The binder covers a surface built from strands, a loop and a helical stretch of its target, a nuclear transport factor 2 family protein from an unclassified Paraflavitalea. Exposed backbone and charged side chains lie beside a patch of aromatic and aliphatic residues.

Target sequence, possibly one domain of the protein: MDNRKIITEFLDAFDKNDLEGILSHIAEDASWDILNDQKIVGKEALRKFFYDNQNMKVVSATREHFIVDGDRASVGGEAICKNMDSGDEYDMYYCDVYGLKNGKINNMVTYTINKKK

Starting nanobody: QVQLQESGGGLVQAGDSLRLSCAASGRTISNYVMGWFRQAPGKEREFVAGIGSLFRFTHYADFVKGRFTISRDNVKNTVYLQMNSLKPEDTAVYYCAAARYVVDMEDEEYWEYWGQGTQVTVSS

Structure prediction before any mutation:
């Protein structure tokens, strides 16, 4: 099982705004903890979240730090996201920490730091 | 510590629009998840819409998606609910709410601060 490839495909789906592609890598009981904001628990809650927010797109993202150790991984870098309806841009440093089980992402914790303008 | 005050309610006709405002004081809302709930007579209070603090990610109850839009202005320390295509079943008291962190936006127990509510009445 190649967890690096799984995370790469998951991140590539975000870059393409491929919502079902994103969801295909996520376990049924998965969680996403967006620190200082909200935690979303369950694949169906994540599906609703992604479709409620499909106007948010990743404009660019780097993967400057990509570490995999067994069923744990961390990807960090810089990202720009844009709300395609309002035009608002979010320019950030990010770090995502992953747990995987049976070839699926079963938890993700996201740390972000908004860049100063 | 956060005080919330709703405004903008009133009596309107079916099909009309209303914009609710929620002014916050005591602390800036920039670090708070913000939301709207409503309570119709004889019913439980129910989630309407929520908006995150970091990226302003939005969440809508199934019954209002497409008709209502939540937004926030952190400079004015205010949250809005734009309600379009109003129906008589939207008649309720609308409450603004805030929390530092939520696990389930639809569960009112995660919300820390509440306004007093504003009445919206939609006649046929």
């Amino acid at each position: 099982m190649d967890n690096r490839k799984i995370i790469t495909e998951f991140l590539d789906a975000f870059d393409k705004n491929d919502l079902e592609g994103i969801l295909s890598h996520i376990a049924e009981d998965a969680s996403w903890d967006i620190l200082n904001d909200q935690k979303i628990v369950g694949k169906e809650a994540l599906r609703k979240f992604f479709y409620d927010n499909q106007n948010m797109k990743v404009v660019s993202a780097t993967r400057e730090h990509f570490i995999v150790d067994g069923d744990r991984a961390s990807v960090g870098g810089e990202a720009i996201c844009k709300n395609m309806d309002s035009g608002d841009e979010y320019d950030m440093y990010y770090c995502d920490v992953y747990g995987l089980k049976n070839g699926k992402i079963n938890n993700m914790v996201t740390y972000t730091i908004n860049k100063k303008k | 510590q956060v005080q919330l005050q709703e405004s903008g309610g009133g009596l309107v006709q079916a099909g009309d629009s209303l914009r609710l405002s929620c002014a916050a004081s005591g602390r800036t809302i920039s670090n708070y998840v913000m939301g709207w709930f409503r309570q119709a007579p004889g019913k439980e209070r129910e989630f309407v819409a929520g908006i995150g603090s970091l990226f302003r990610f939005t969440h809508y109850a199934d019954f209002v998606k497409g008709r209502f839009t939540i937004s926030r202005d952190n400079v004015k320390n205010t949250v809005y609910l734009q309600m379009n295509s109003l129906k008589p079943e939207d008649t309720a008291v609308y409450y603004c709410a805030a929390a530092r962190y939520v696990v389930d936006m639809e569960d009112e127990e995660y919300w820390e601060y509440w306004g007093q509510g504003t009445q919206v009445t939609v006649s046929s």

Numbering runs sequentially along each chain, without an antibody scheme. All structures and effects on binding are computed, not measured.

The nanobody's CDR2 meets the hydrophobic patch, while CDR3 pairs with the target's backbone at D37 and K39. Framework residues D62 and K65 form salt bridges with the target's K48 and D52. Every mutation is in the binder, and each mutant is made from and compared with the template, the best design so far.

## Mutant 1: V102N

The V102N mutant is predicted to bind less well than the template. In CDR3, valine hydrogen-bonds backbone to backbone with target D37 and K39 and rests against Q38. Asparagine keeps the bonds but gives up the packing, which suggests that a nonpolar, strand-favoring side chain suits this position. Elsewhere, binder L54 gains a backbone bond to target D37, and the K65 salt bridge disappears. Valine stays.

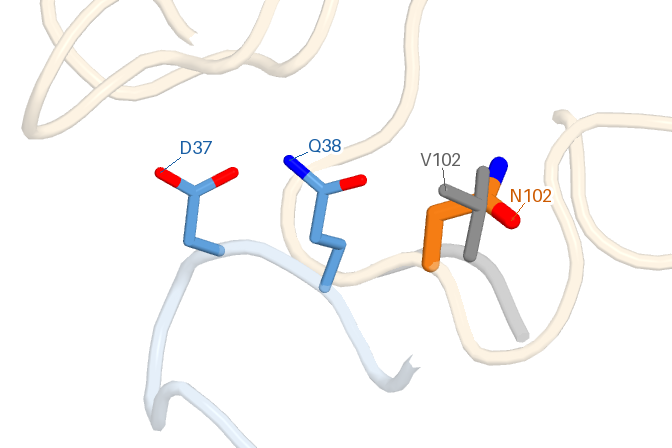
V102N beside target D37 and Q38, with the old side chain gray, the new one orange and target residues blue. The close-ups each come from a single predicted structure, whose polar contacts are dashed; some don't hold up in repeat predictions, and the text doesn't count them.

## Mutant 2: F57T/H59K

For F57T/H59K, the prediction is much looser binding. In the template's CDR2, F57 nestles among target I34, F49, N53 and M56, and H59 lies against target K48. The mutant cannot be placed reliably. Threonine probably leaves the patch underfilled, and lysine may be repelled by K48, but the effects cannot be separated. Neither is kept.

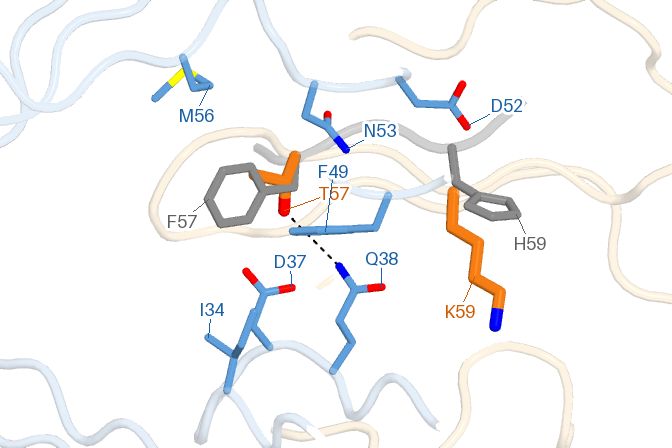
F57T/H59K with target I34, Q38, F49, N53 and M56 among the surrounding residues.

## Mutant 3: F57V

Relative to the template, F57V makes a far poorer predicted binder. This single change leaves the binding geometry uncertain. Valine is nonpolar but short, so hydrophobicity alone seems insufficient: spanning target I34, F49 and M56 probably takes the reach of a ring. F57 remains.

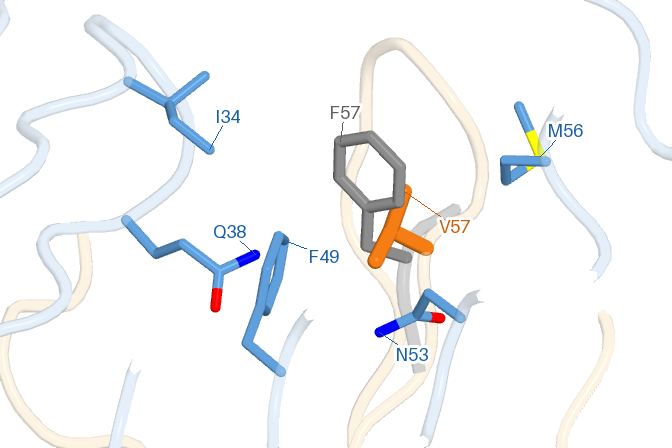
F57V amid target I34, Q38, F49, N53 and M56.

## Mutant 4: F55E/F57I

Compared with the template, F55E/F57I is judged far worse in computed binding. Binder F55 normally lies against target Y90, M92 and T112, with a backbone hydrogen bond to Y90. With both CDR2 rings gone, no dependable complex emerges. Glutamate would be costly to bury here, and isoleucine may share valine's shortcomings at 57. The template stands.

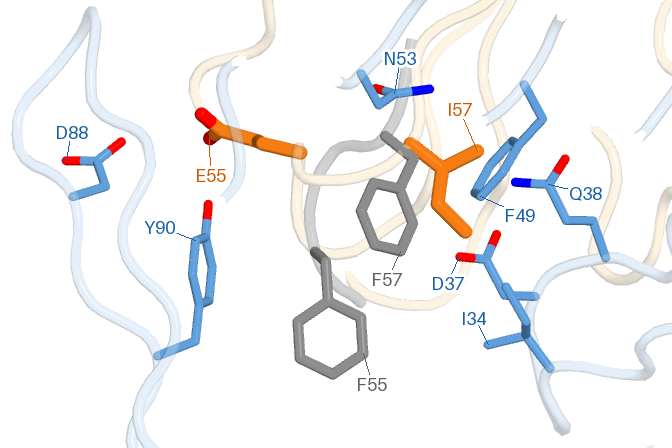
F55E/F57I laid onto the template's pose, near target I34, F49, N53 and Y90.

## Mutant 5: L54I/V103E

The L54I/V103E mutant is expected to bind about as well as the template. In CDR2, isoleucine trades leucine's packing on target D37 for packing on N36 and a backbone bond to D37. In CDR3, glutamate only grazes target K39, against which valine packed, and forms no salt bridge despite the opposite charges. Binder Y60 and Y101 gain contacts with target D52 and N36, respectively, while K65 loses its salt bridge. Gains and losses may cancel, and neither mutation is adopted.

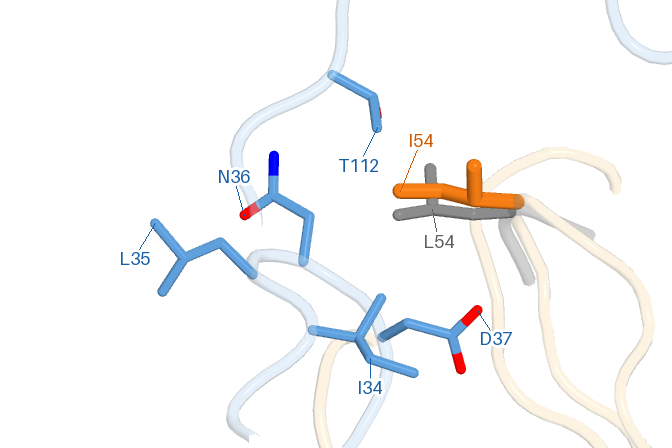
L54I beside target I34, L35, N36, D37 and T112.

## Mutant 6: R56I/V102L

With R56I/V102L, modelled binding is much looser. R56 in CDR2 only brushes target Y90, whereas V102 sits in the backbone pairing. The mutant has no well-defined placement. Leucine lacks valine's beta branch and might disturb the pairing, though isoleucine could equally distort CDR2. Both are dropped.

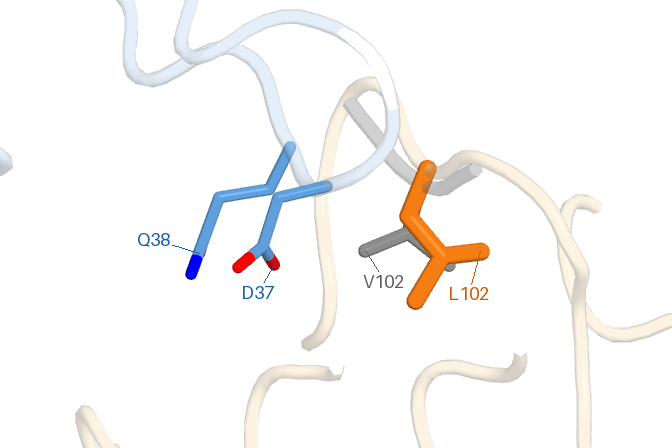
V102L next to target D37 and Q38.

## Mutant 7: S53G/Y101K

Relative to the template, S53G/Y101K yields a far weaker predicted binder. S53 in CDR2 hydrogen-bonds to the backbone of target N36 and, through its own backbone, to D37. Y101 in CDR3 bonds to target D33 and leans on D37 and Q38. The mutations remove both hydroxyls and the ring, and the complex becomes uncertain. Lysine's charge apparently cannot compensate, even near aspartates, but either change could be responsible. The template is unchanged.

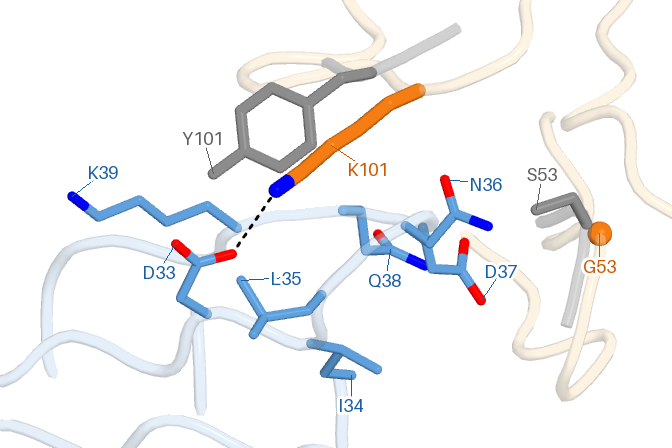
S53G/Y101K along the target segment from D33 to K39.

## Mutant 8: F55S

Set against the template, F55S is judged worse in predicted binding. The mutant finds no reliable position on the target. Serine could still offer a backbone bond to target Y90 but cannot cover Y90, M92 and T112, so the ring's nonpolar surface is probably what matters. F55 is retained.

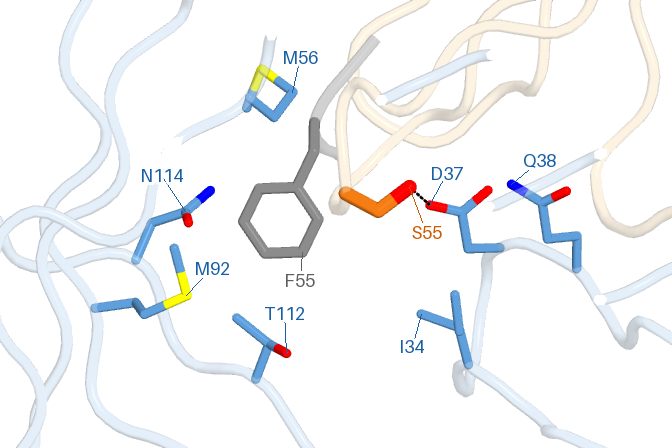
F55S near target I34, M56, M92 and T112.

## Mutant 9: R56K

The R56K mutant is predicted to bind better. Where arginine skims target Y90, lysine forms a salt bridge with target D88. The charge is the same, so the shorter side chain's geometry probably explains the gain. The K65 salt bridge is lost again, and its absence from poorer, equivalent and better mutants suggests it is not decisive. R56K becomes the template.

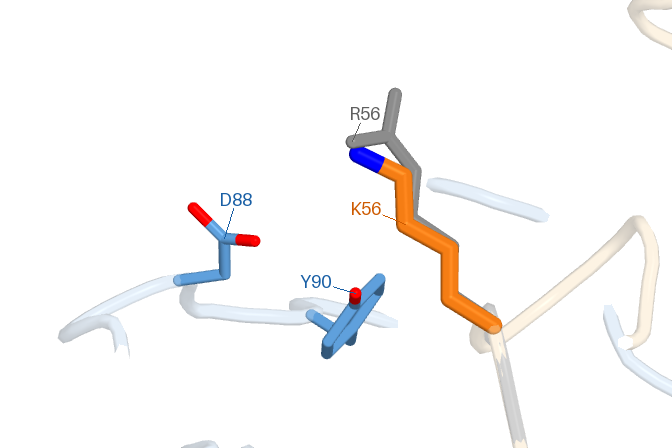
R56K beside target D88 and Y90.

## Mutant 10: K56G/D104G

For K56G/D104G, computed binding is tighter than the template's. G56 surrenders the bridge to target D88 and only lightly touches target N53 and Y90. In CDR3, where D104 scarcely met target K39, glycine forms a backbone-to-backbone hydrogen bond with it. Extending the pairing may outweigh the lost bridge, or glycine may ease the CDR2 turn. Both mutations are carried forward.

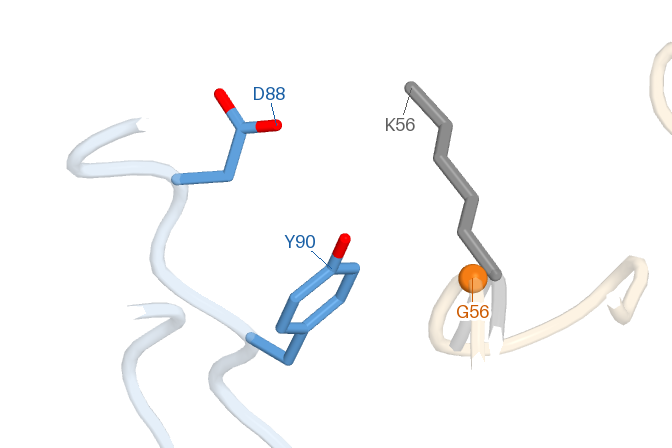
K56G with target D88 and Y90.

## Mutant 11: L54M/G104R

Relative to the template, L54M/G104R gives a far poorer modelled binder. Methionine packs against target N36 and D37, as leucine now does, and adds a backbone bond to D37. Arginine loses glycine's backbone bond to target K39 and brings a like charge near it. The contacts point to position 104, although the mutations are not tested apart. Neither is retained.

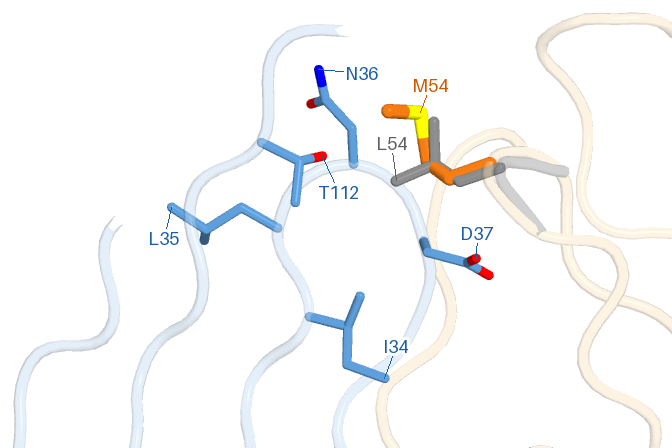
L54M near target I34, L35, N36, D37 and T112.

## Mutant 12: F55N/G56S

Assessed against the template, F55N/G56S is far worse in expected binding. No trustworthy arrangement is found. Asparagine puts a polar amide where the ring covered target Y90, M92 and T112, echoing F55S. Serine replaces a glycine with little target contact and may add strain. The template holds.

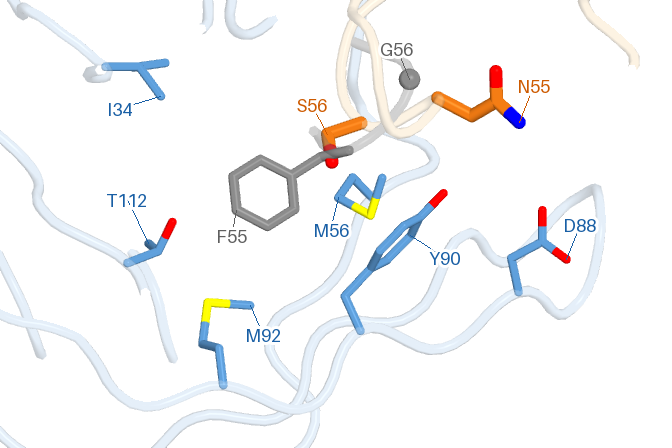
F55N/G56S laid onto the template's pose, near target M56, D88, Y90, M92 and T112.

## Mutant 13: G56A/R100E

The G56A/R100E mutant is predicted to bind the target better. A56 only grazes target Y90, and E100 in CDR3 stays as marginal to target N36 and D37 as arginine was, so direct contacts do not explain the gain. Binder H59, however, leaves target K48 to hydrogen-bond with Q38 and pack against F49. An indirect change in loop conformation is plausible. This mutant becomes the template.

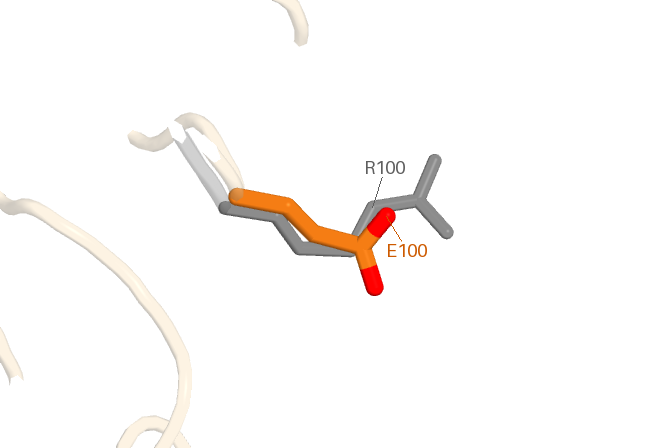
R100E, with no target residue close enough to be drawn.

## Mutant 14: F55M/V103S

With F55M/V103S, predicted binding is looser. Methionine reaches target M56, C81, Y90 and M92 but loses the T112 contact and the backbone bond to Y90. Serine gives up valine's packing on target K39, and binder H59 returns from target Q38 and F49 to K48. A flexible chain may fit less well than a ring, though serine could share the blame. Both are discarded.

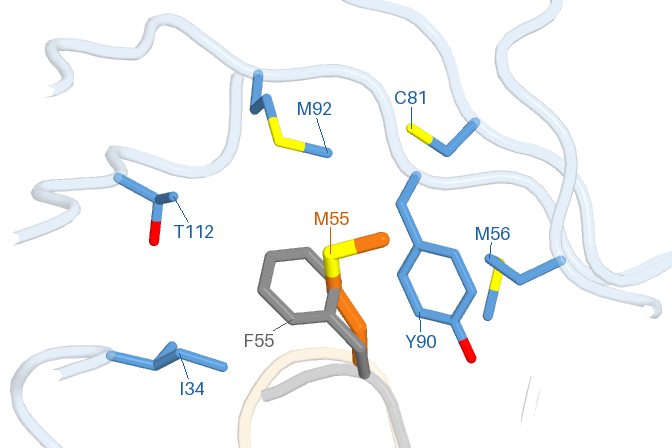
F55M among target I34, M56, C81, Y90, M92 and T112.

## Mutant 15: A56G/V103F

Relative to the template, A56G/V103F is a far poorer binder in the prediction. G56 has no stable contact with the target, while F103 keeps valine's contact with target K39 and adds V41. Binder H59 again retreats from target Q38 and F49 to K48. The added packing does not rescue the mutant, perhaps because the bulky ring shifts the binder or glycine loosens CDR2. Neither is kept.

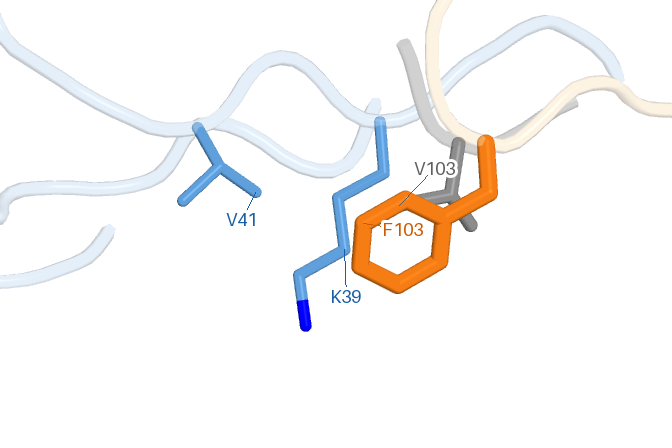
V103F against target K39 and V41.

## What the target asks of a binder

The best design is mutant 13, which differs from the start by R56A/R100E/D104G. It is predicted to bind far better than the starting nanobody, and its interface is modelled with confidence.

Final sequence: QVQLQESGGGLVQAGDSLRLSCAASGRTISNYVMGWFRQAPGKEREFVAGIGSLFAFTHYADFVKGRFTISRDNVKNTVYLQMNSLKPEDTAVYYCAAAEYVVGMEDEEYWEYWGQGTQVTVSS

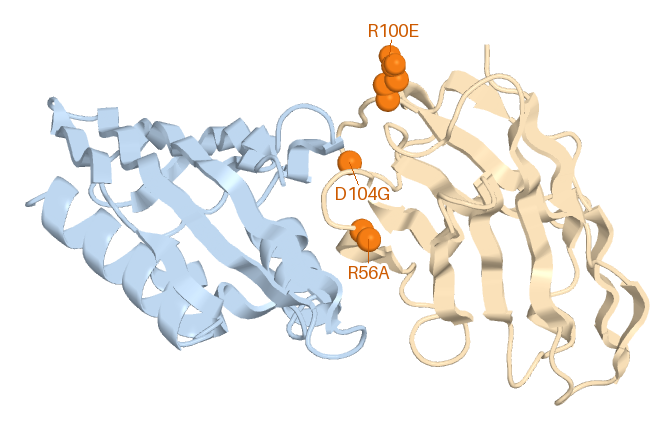
The final complex, with the target pale blue, the binder pale orange and side chains that differ from the start as orange spheres.

The predictions favor phenylalanine at binder positions 55 and 57, the first covering target Y90, M92 and T112 and the second I34, F49, N53 and M56. Single mutations support both rings. The predictions also favor backbone pairing with target D37 and K39, with valine at binder position 102 and, on evidence from double mutants, glycine at 104.

Around this core, the favored design keeps S53 and Y101 for hydrogen bonds to the target's D33–D37 segment, L54 against its loop, V103 against its K39, and H59 toward its Q38 and F49. Alanine at 56 and glutamate at 100 are favored as a pair despite little direct contact.

The predictions argue against small or polar replacements for either phenylalanine and against asparagine at 102. More tentatively, they disfavor arginine at 104 and a bulky ring at 103. Salt bridges appear more dispensable than aromatic packing and backbone pairing.